Engineer: What does the starting complex look like? The target is a DUF3795 domain-containing protein from Eubacteriales, possibly a single domain of it, and the design is a 63-residue minibinder.

Target: MKKKELLEKIAPCSLMCHTCSAYEHGMISRVAKQLSKYMEGIYEFYEKHSSNELERFKIFQEELVKYSAGKCSGCRNREHHGCSIKECFILDCTKEHDIDYCGECAEFPCDKTQKIFEEEVYLQWLQGNLEIKNLGIEGFWEKNCEKPHYKVYKNNR

Starting design: MKDDWSPEAREIFEAFIERQLKKYAGNIEKLRRLARKMRDIFENPSAQEIIRKLERVLRRLRN

Co-folded model of the target and the binder:
């Protein structure tokens, strides 16, 4: 995979657009679209058979459409939207420093990101940039491209 | 080999931990929660070893 393609799939903060649920070209959006295609007709099947699953399936279908649609064009697109992180400054900051990732900054890890990242995301940001420094961007991609984006929220007790 | 951190990455992480110890001096519960989160998030063996050393120090300070 070329560096230009990696920059589209990996945000300047090291979080992966590729695995983000909001990204229009991400794994979640692509898989949801495929699932929707193969599930065409199930609503009508349940309706024809007066299934008690019909109401629950409609709710699922609405969620599936939501994840299929992906509203974000990627963190490296300044006009992106639909992100749960409000007022993210990282793209502008990295462009100002003429770097591709926060870990390339002489001040890394800075405290500025604490204003936009909750602790779990901040730690993931720290780990991700350290991994890029250690493995390079291609190695980082190979290790992490299949990892669930939101696993950081599981079992945090 | 690829999973081990470079000296640069190790230094950055150790410096971060030292800053957290200074920032949250006197709040051992906050530091313990931070260490647990880092253990769950950081997969690198070098990071895990550094985090475990921190956890042992914090456990002794509690007593």
């Amino acid at each position: 995979m070329k560096k230009k393609e990696l920059l589209e799939k990996i945000a300047p903060c090291s979080l992966m657009c590729h695995t983000c649920s909001a990204y229009e070209h991400g794994m979640i959006s692509r898989v949801a679209k495929q699932l929707s295609k193969y599930m065409e007709g199930i609503y009508e099947f349940y309706e024809k058979h007066s299934s008690n699953e019909l109401e629950r399936f409609k709710i699922f279908q609405e969620e599936l459409v939501k994840y299929s649609a992906g509203k974000c064009s990627g963190c490296r697109n300044r006009e992106h939207h639909g992100c749960s992180i409000k007022e993210c400054f990282i793209l502008d900051c990295t462009k100002e420093h003429d770097i591709d990732y926060c870990g390339e900054c002489a001040e890394f890890p800075c405290d500025k990101t604490q204003k936009i990242f909750e602790e779990e995301v901040y730690l993931q940001w720290l780990q991700g940039n350290l991994e890029i420094k250690n493995l390079g961007i291609e190695g980082f991609w190979e290790k992490n491209c299949e990892k669930p984006h939101y696993k950081v929220y599981k079992n945090n007790r | 080999m690829k999973d081990d951190w470079s000296p640069e990455a190790r230094e950055i992480f150790e410096a971060f931990i030292e800053r957290q110890l200074k920032k949250y001096a006197g709040n051992i519960e906050k530091l313990r929660r931070l260490a647990r989160k880092m253990r769950d998030i950081f997969e690198n063996p070098s990071a895990q070893e550094i985090i475990r050393k921190l956890e042992r120090v914090l456990r002794r300070l509690r007593n």

Analyst: All structures and effects on binding here are computed, with none measured. Two binder helices lie against a mostly helical site. Binder I12, F13 and F16 on helix 1, L34, M38 and I41 on helix 2, and F42 just beyond it cover a patch around target L123, L126 and L130. Binder K30 and K37 form salt bridges with target E119, and the backbone of the opening loop hydrogen-bonds to target N134.

Engineer: Call the best design so far the template, and compare each step with it. First come K30R and K37D on helix 2. Both lysines pair with target E119, and K37 also with target E120. What happens?

Analyst: Predicted binding holds level, and the template stays. R30 keeps its salt bridge, while D37 puts a negative charge near target E119. That looks unfavorable, and the contacts don't explain why it is tolerated.

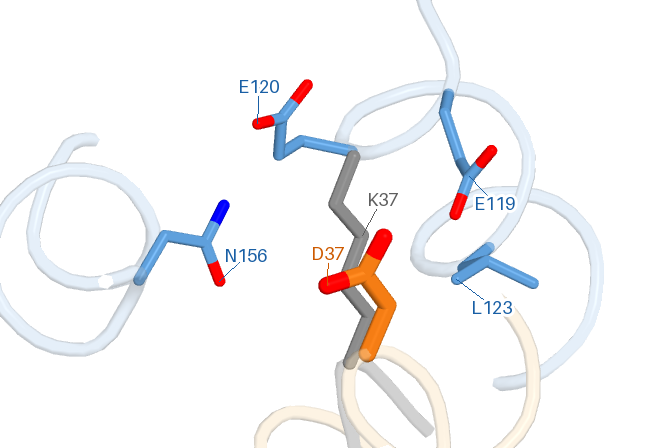
Binder edit K37D, with the old side chain gray, the new one orange, and target E119, E120, L123 and N156 blue. Each close-up shows one of several predicted models, with close polar atoms joined by dashes; the text counts only contacts that most of the models share.

Engineer: What about R19V and L34I? R19 on helix 1 grazes target P109, and L34 rests on target L123.

Analyst: There is no clear predicted change, so neither is kept. V19 has no consistent partner, and I34 only brushes target E119. Neither original side chain seems essential.

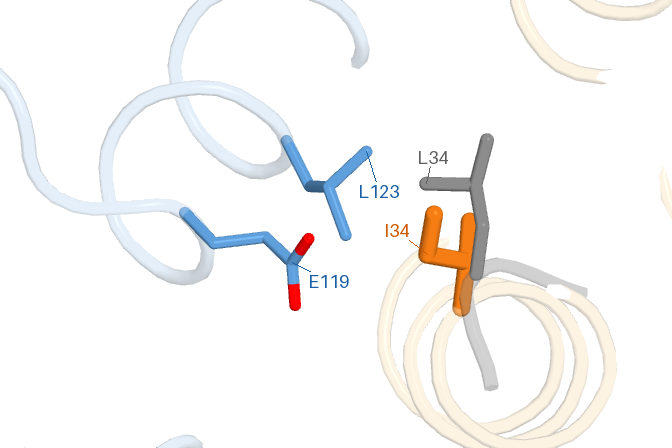
Binder edit L34I beside target E119 and L123.

Engineer: S6E is in the opening loop, where the serine's backbone bonds to target N134. Does it matter?

Analyst: The prediction hardly moves, and S6 stays. E6 retains that bond, as expected of a backbone interaction, and adds contact with target N134. Losses elsewhere, including binder K23's hydrogen bond to target Q114, may offset the addition.

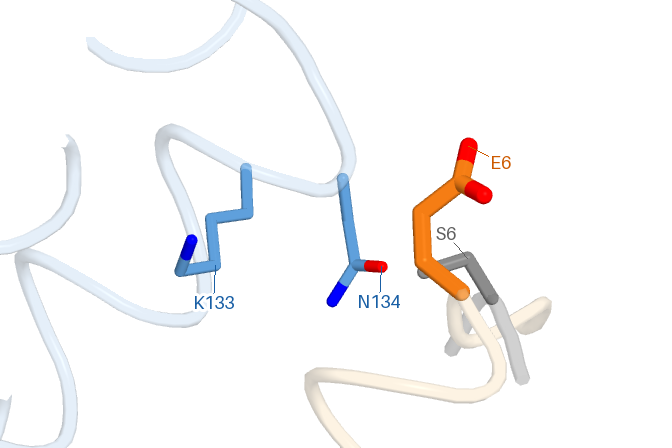
Binder edit S6E near target K133 and N134.

Engineer: How do I41T and F42T fare? Both old residues touch target L123 and Q127, with I41 also reaching target V152 and F42 target L126.

Analyst: They bring a predicted loss and are dropped. T41 no longer reaches target V152, and T42 retains only target Q127. Small, polar threonines probably cover this hydrophobic surface less well, though the step doesn't separate their effects.

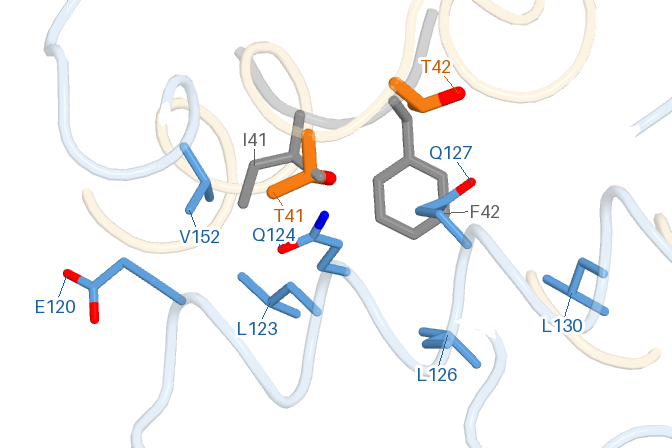
Binder edits I41T and F42T with target L123, L126, Q127 and V152.

Engineer: On helix 1, take I12E and F13L. I12 sits among target F108, P109, L130 and K133, and F13 lies against target L126 and L130.

Analyst: The result is a predicted loss, leaving the template as it is. E12 makes a salt bridge with target K133 but gives up target F108 and P109, while L13 only skims the two target leucines. The new charge pair apparently cannot repay the nonpolar contact lost across both positions.

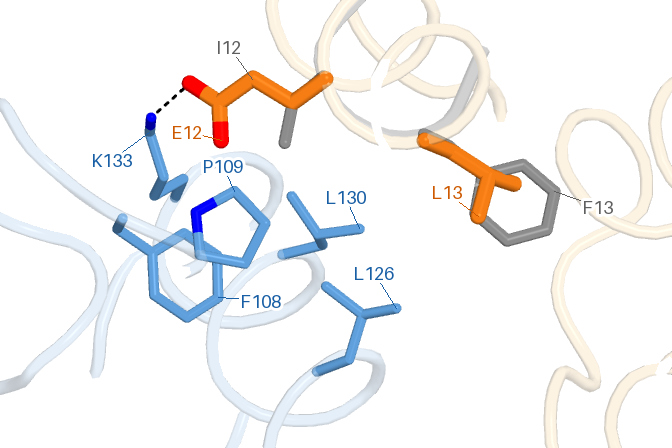
Binder edits I12E and F13L among target F108, P109, L126, L130 and K133.

Engineer: R36D reverses a charge on helix 2, where the arginine hydrogen-bonds to the backbone of target R157. What follows?

Analyst: Predicted binding is much the same, and R36 stays. D36 finds no lasting contact, which suggests that the bond to the target's chain end contributes little.

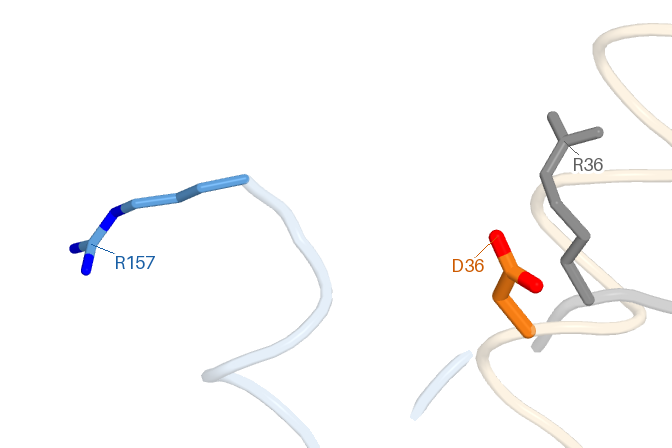
Binder edit R36D with target R157.

Engineer: And I41L alone? The isoleucine contacts target L123, Q127 and V152.

Analyst: This is a predicted gain, and L41 enters the template. It keeps target L123 and Q127 and trades target V152 for Q124. Leucine is the same size but branches farther from the backbone, which may fit this surface better and generally suits a helix.

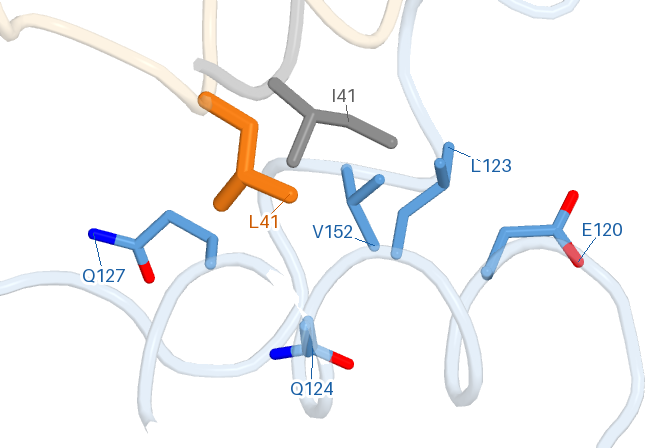
Binder edit I41L amid target L123, Q124, Q127 and V152.

Engineer: Next are A9I and L34M. A9 on helix 1 just reaches target L130, and L34 now contacts target E119 and L123.

Analyst: Together they give a predicted gain, and both are carried forward. I9 lies against target K133 and N134, and M34 against target E119. Isoleucine may fill space that alanine leaves empty, and flexible methionine may settle more easily, but neither can be credited alone.

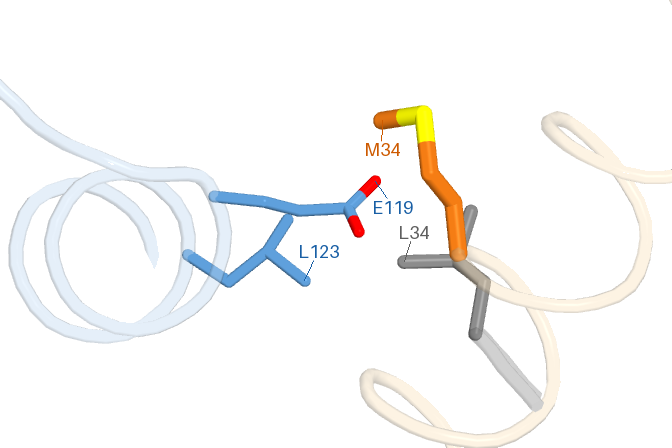
Binder edit L34M beside target E119 and L123.

Engineer: What does F42Q do? In this template the ring touches target L126 and Q127.

Analyst: It is a draw in the prediction, so F42 remains. Q42 keeps target Q127 and loses target L126, while binder L41 picks up target V152. The ring seems dispensable here, perhaps because its neighbor compensates.

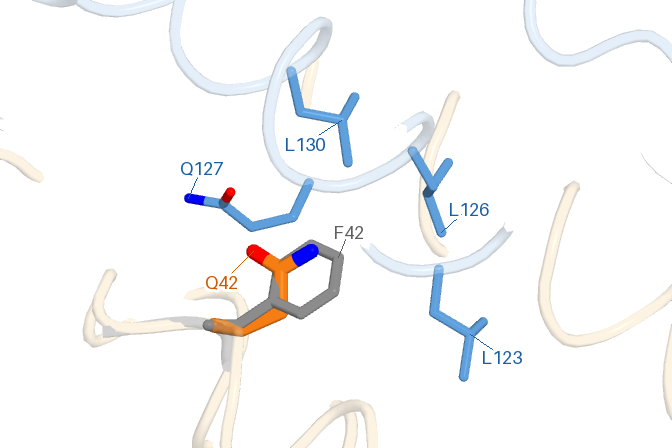
Binder edit F42Q with target L123, L126, Q127 and L130.

Engineer: Consider Y24I with K30N. Y24 on helix 1 lightly touches target Q114, and K30 has its salt bridge to target E119.

Analyst: The predicted loss is large, and both are discarded. The binder can't be placed reliably on the target, so there are no new contacts to interpret. Losing the charge pair or disturbing the binder's fold might contribute, but the cause is unresolved.

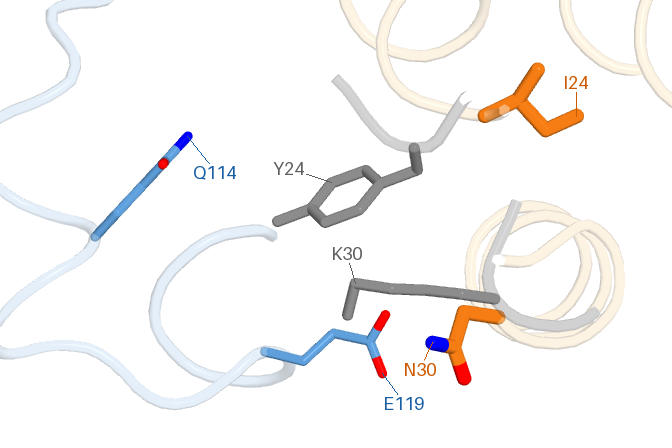
Binder edits K30N and Y24I with target Q114 and E119.

Engineer: How about K30I and F42K? They replace the lysine paired with target E119 and the ring against target L126 and Q127.

Analyst: A predicted loss keeps them out of the template. I30 only grazes target E119, although binder R33 takes over the salt bridge. K42 has no stable partner, and binder L41 loses target Q124. Since glutamine is tolerated at 42, ring removal alone is an unlikely explanation. The new charge there or the change at 30 could be responsible.

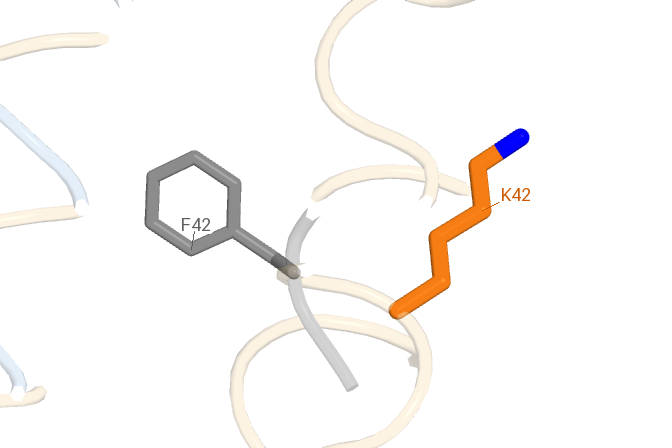
Binder edit F42K, with the old binder overlaid on the new pose and no target residue near enough to draw.

Engineer: Then Q20T and K37Y? Q20 on helix 1 brushes target Q114. K37 pairs with target E119 and E120, touches target L123 and hydrogen-bonds to target N156.

Analyst: Little changes in predicted binding, and neither is adopted. T20 makes no regular contact. Y37 lies against target E120, L123, V152 and N156, with hydrogen bonds to target Q124 and the backbone of target E120. These may only make up for the lost salt bridges.

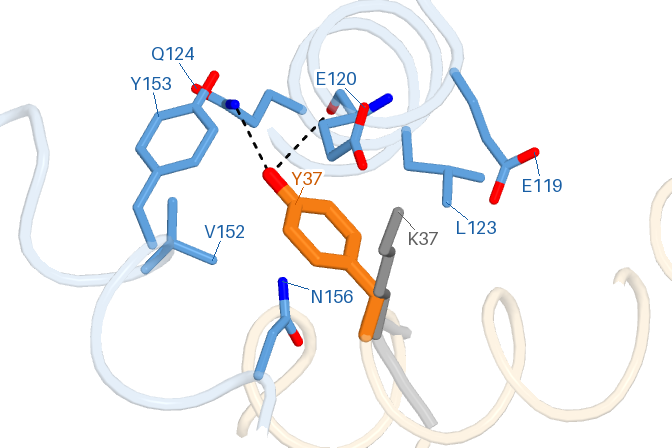
Binder edit K37Y among target E119, E120, L123, Q124, V152 and N156.

Engineer: In this template, R19 hydrogen-bonds to the backbone of target P109. What comes of R19N?

Analyst: Neither a gain nor a loss is predicted, so R19 stays. The shorter asparagine loses the contact. Along with the earlier valine, this suggests that position 19 carries little of the interface.

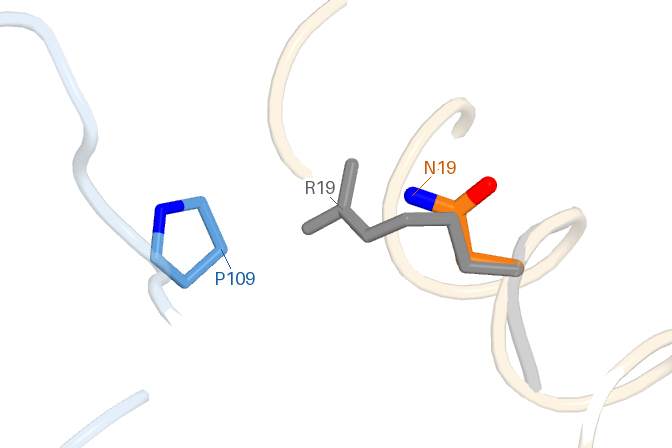
Binder edit R19N near target P109.

Engineer: I9V shortens the side chain lying against target K133 and N134. How does it compare?

Analyst: The two come out about even in the prediction, and I9 is retained. V9 touches both residues plus target L130, and the backbones of binder D4 and S6 regain their bonds to target N134. Either branched side chain appears adequate.

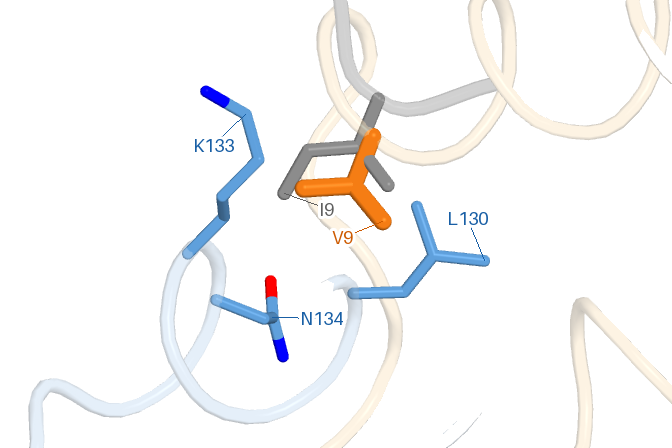
Binder edit I9V beside target L130, K133 and N134.

Engineer: And M38Y, on helix 2, where methionine rests against target L123?

Analyst: That edit causes a large predicted loss, so M38 stays. Y38 still touches target L123, but binder F13 loses target L126, binder K23 its bond to target Q114, and binder K30 its bridge to target E119. The bulky, rigid ring probably disturbs how both helices sit.

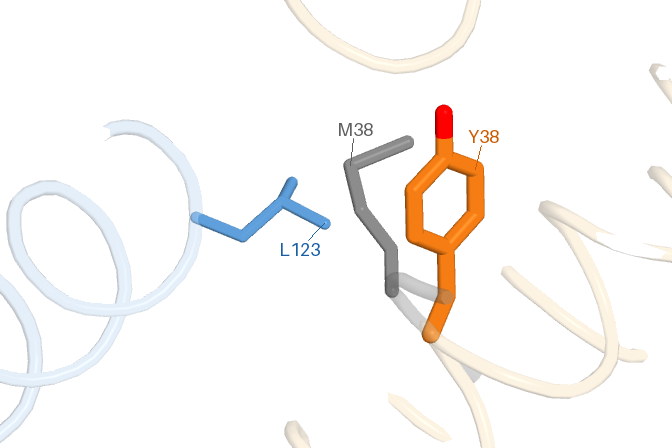
Binder edit M38Y against target L123.

Engineer: What about K37I and D40G, both on helix 2? K37 still contacts target E119, E120, L123 and N156, and D40 skims target N155.

Analyst: The pair yields a predicted gain and joins the template. I37 lies against target E119, E120 and L123, while G40 remains marginal at target N155. Binder I9 adds target L130, binder F16 regains target L123, and binder Y24 bonds to target Q114. Isoleucine may suit the leucine and the glutamates' carbon stems, but glycine's share is unknown.

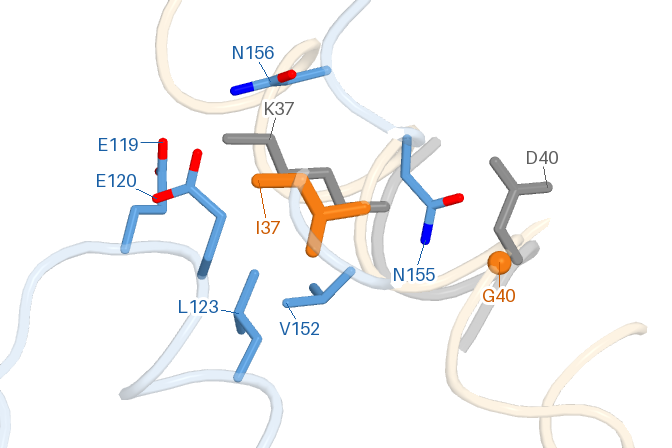
Binder edits K37I and D40G with target E119, E120, L123, N155 and N156.

Engineer: Which design is best overall?

Analyst: The one carrying A9I, L34M, K37I, D40G and I41L. It shows a large predicted gain over the start, with a confidently modelled interface.

Final design: MKDDWSPEIREIFEAFIERQLKKYAGNIEKLRRMARIMRGLFENPSAQEIIRKLERVLRRLRN

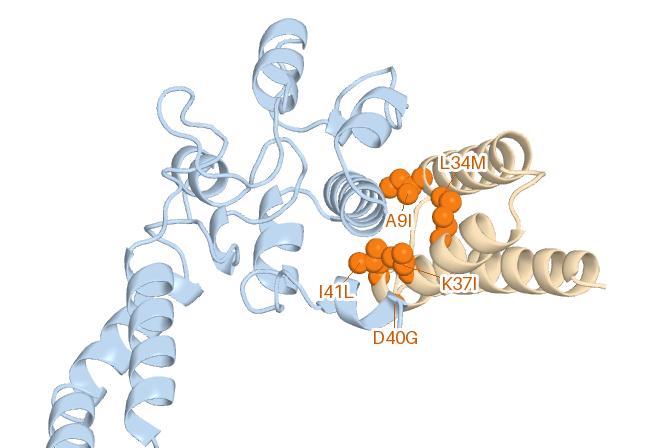
The whole final complex, with the target pale blue, the binder pale orange, and side chains that differ from the start as orange spheres.

Engineer: So what does this target want from a binder?

Analyst: The predictions favor well-fitted nonpolar cover over target L123, L126 and L130. Binder I12, F13 and F16 supply it from helix 1, with isoleucine or valine at 9, although F16 is never varied. Helix 2 supplies M34, I37, M38 and L41. Single edits support leucine over isoleucine at 41 and methionine over tyrosine at 38, while the evidence for M34 and I37 comes from paired edits.

At the rim, the favored design has binder K23 and Y24 hydrogen-bonding to target Q114, and binder K30 and R33 pairing with target E119. A positive side chain at 30 looks prudent, since arginine is tolerated and both steps that remove the charge show predicted losses, though each includes another edit. Binder positions 6, 19 and 36 seem permissive, 42 accepts glutamine, and 37 needs no salt bridge.

The predictions argue against tyrosine at 38, the Y24I and K30N pair, and the paired edits that thin the nonpolar cover at 12 and 13 or at 41 and 42.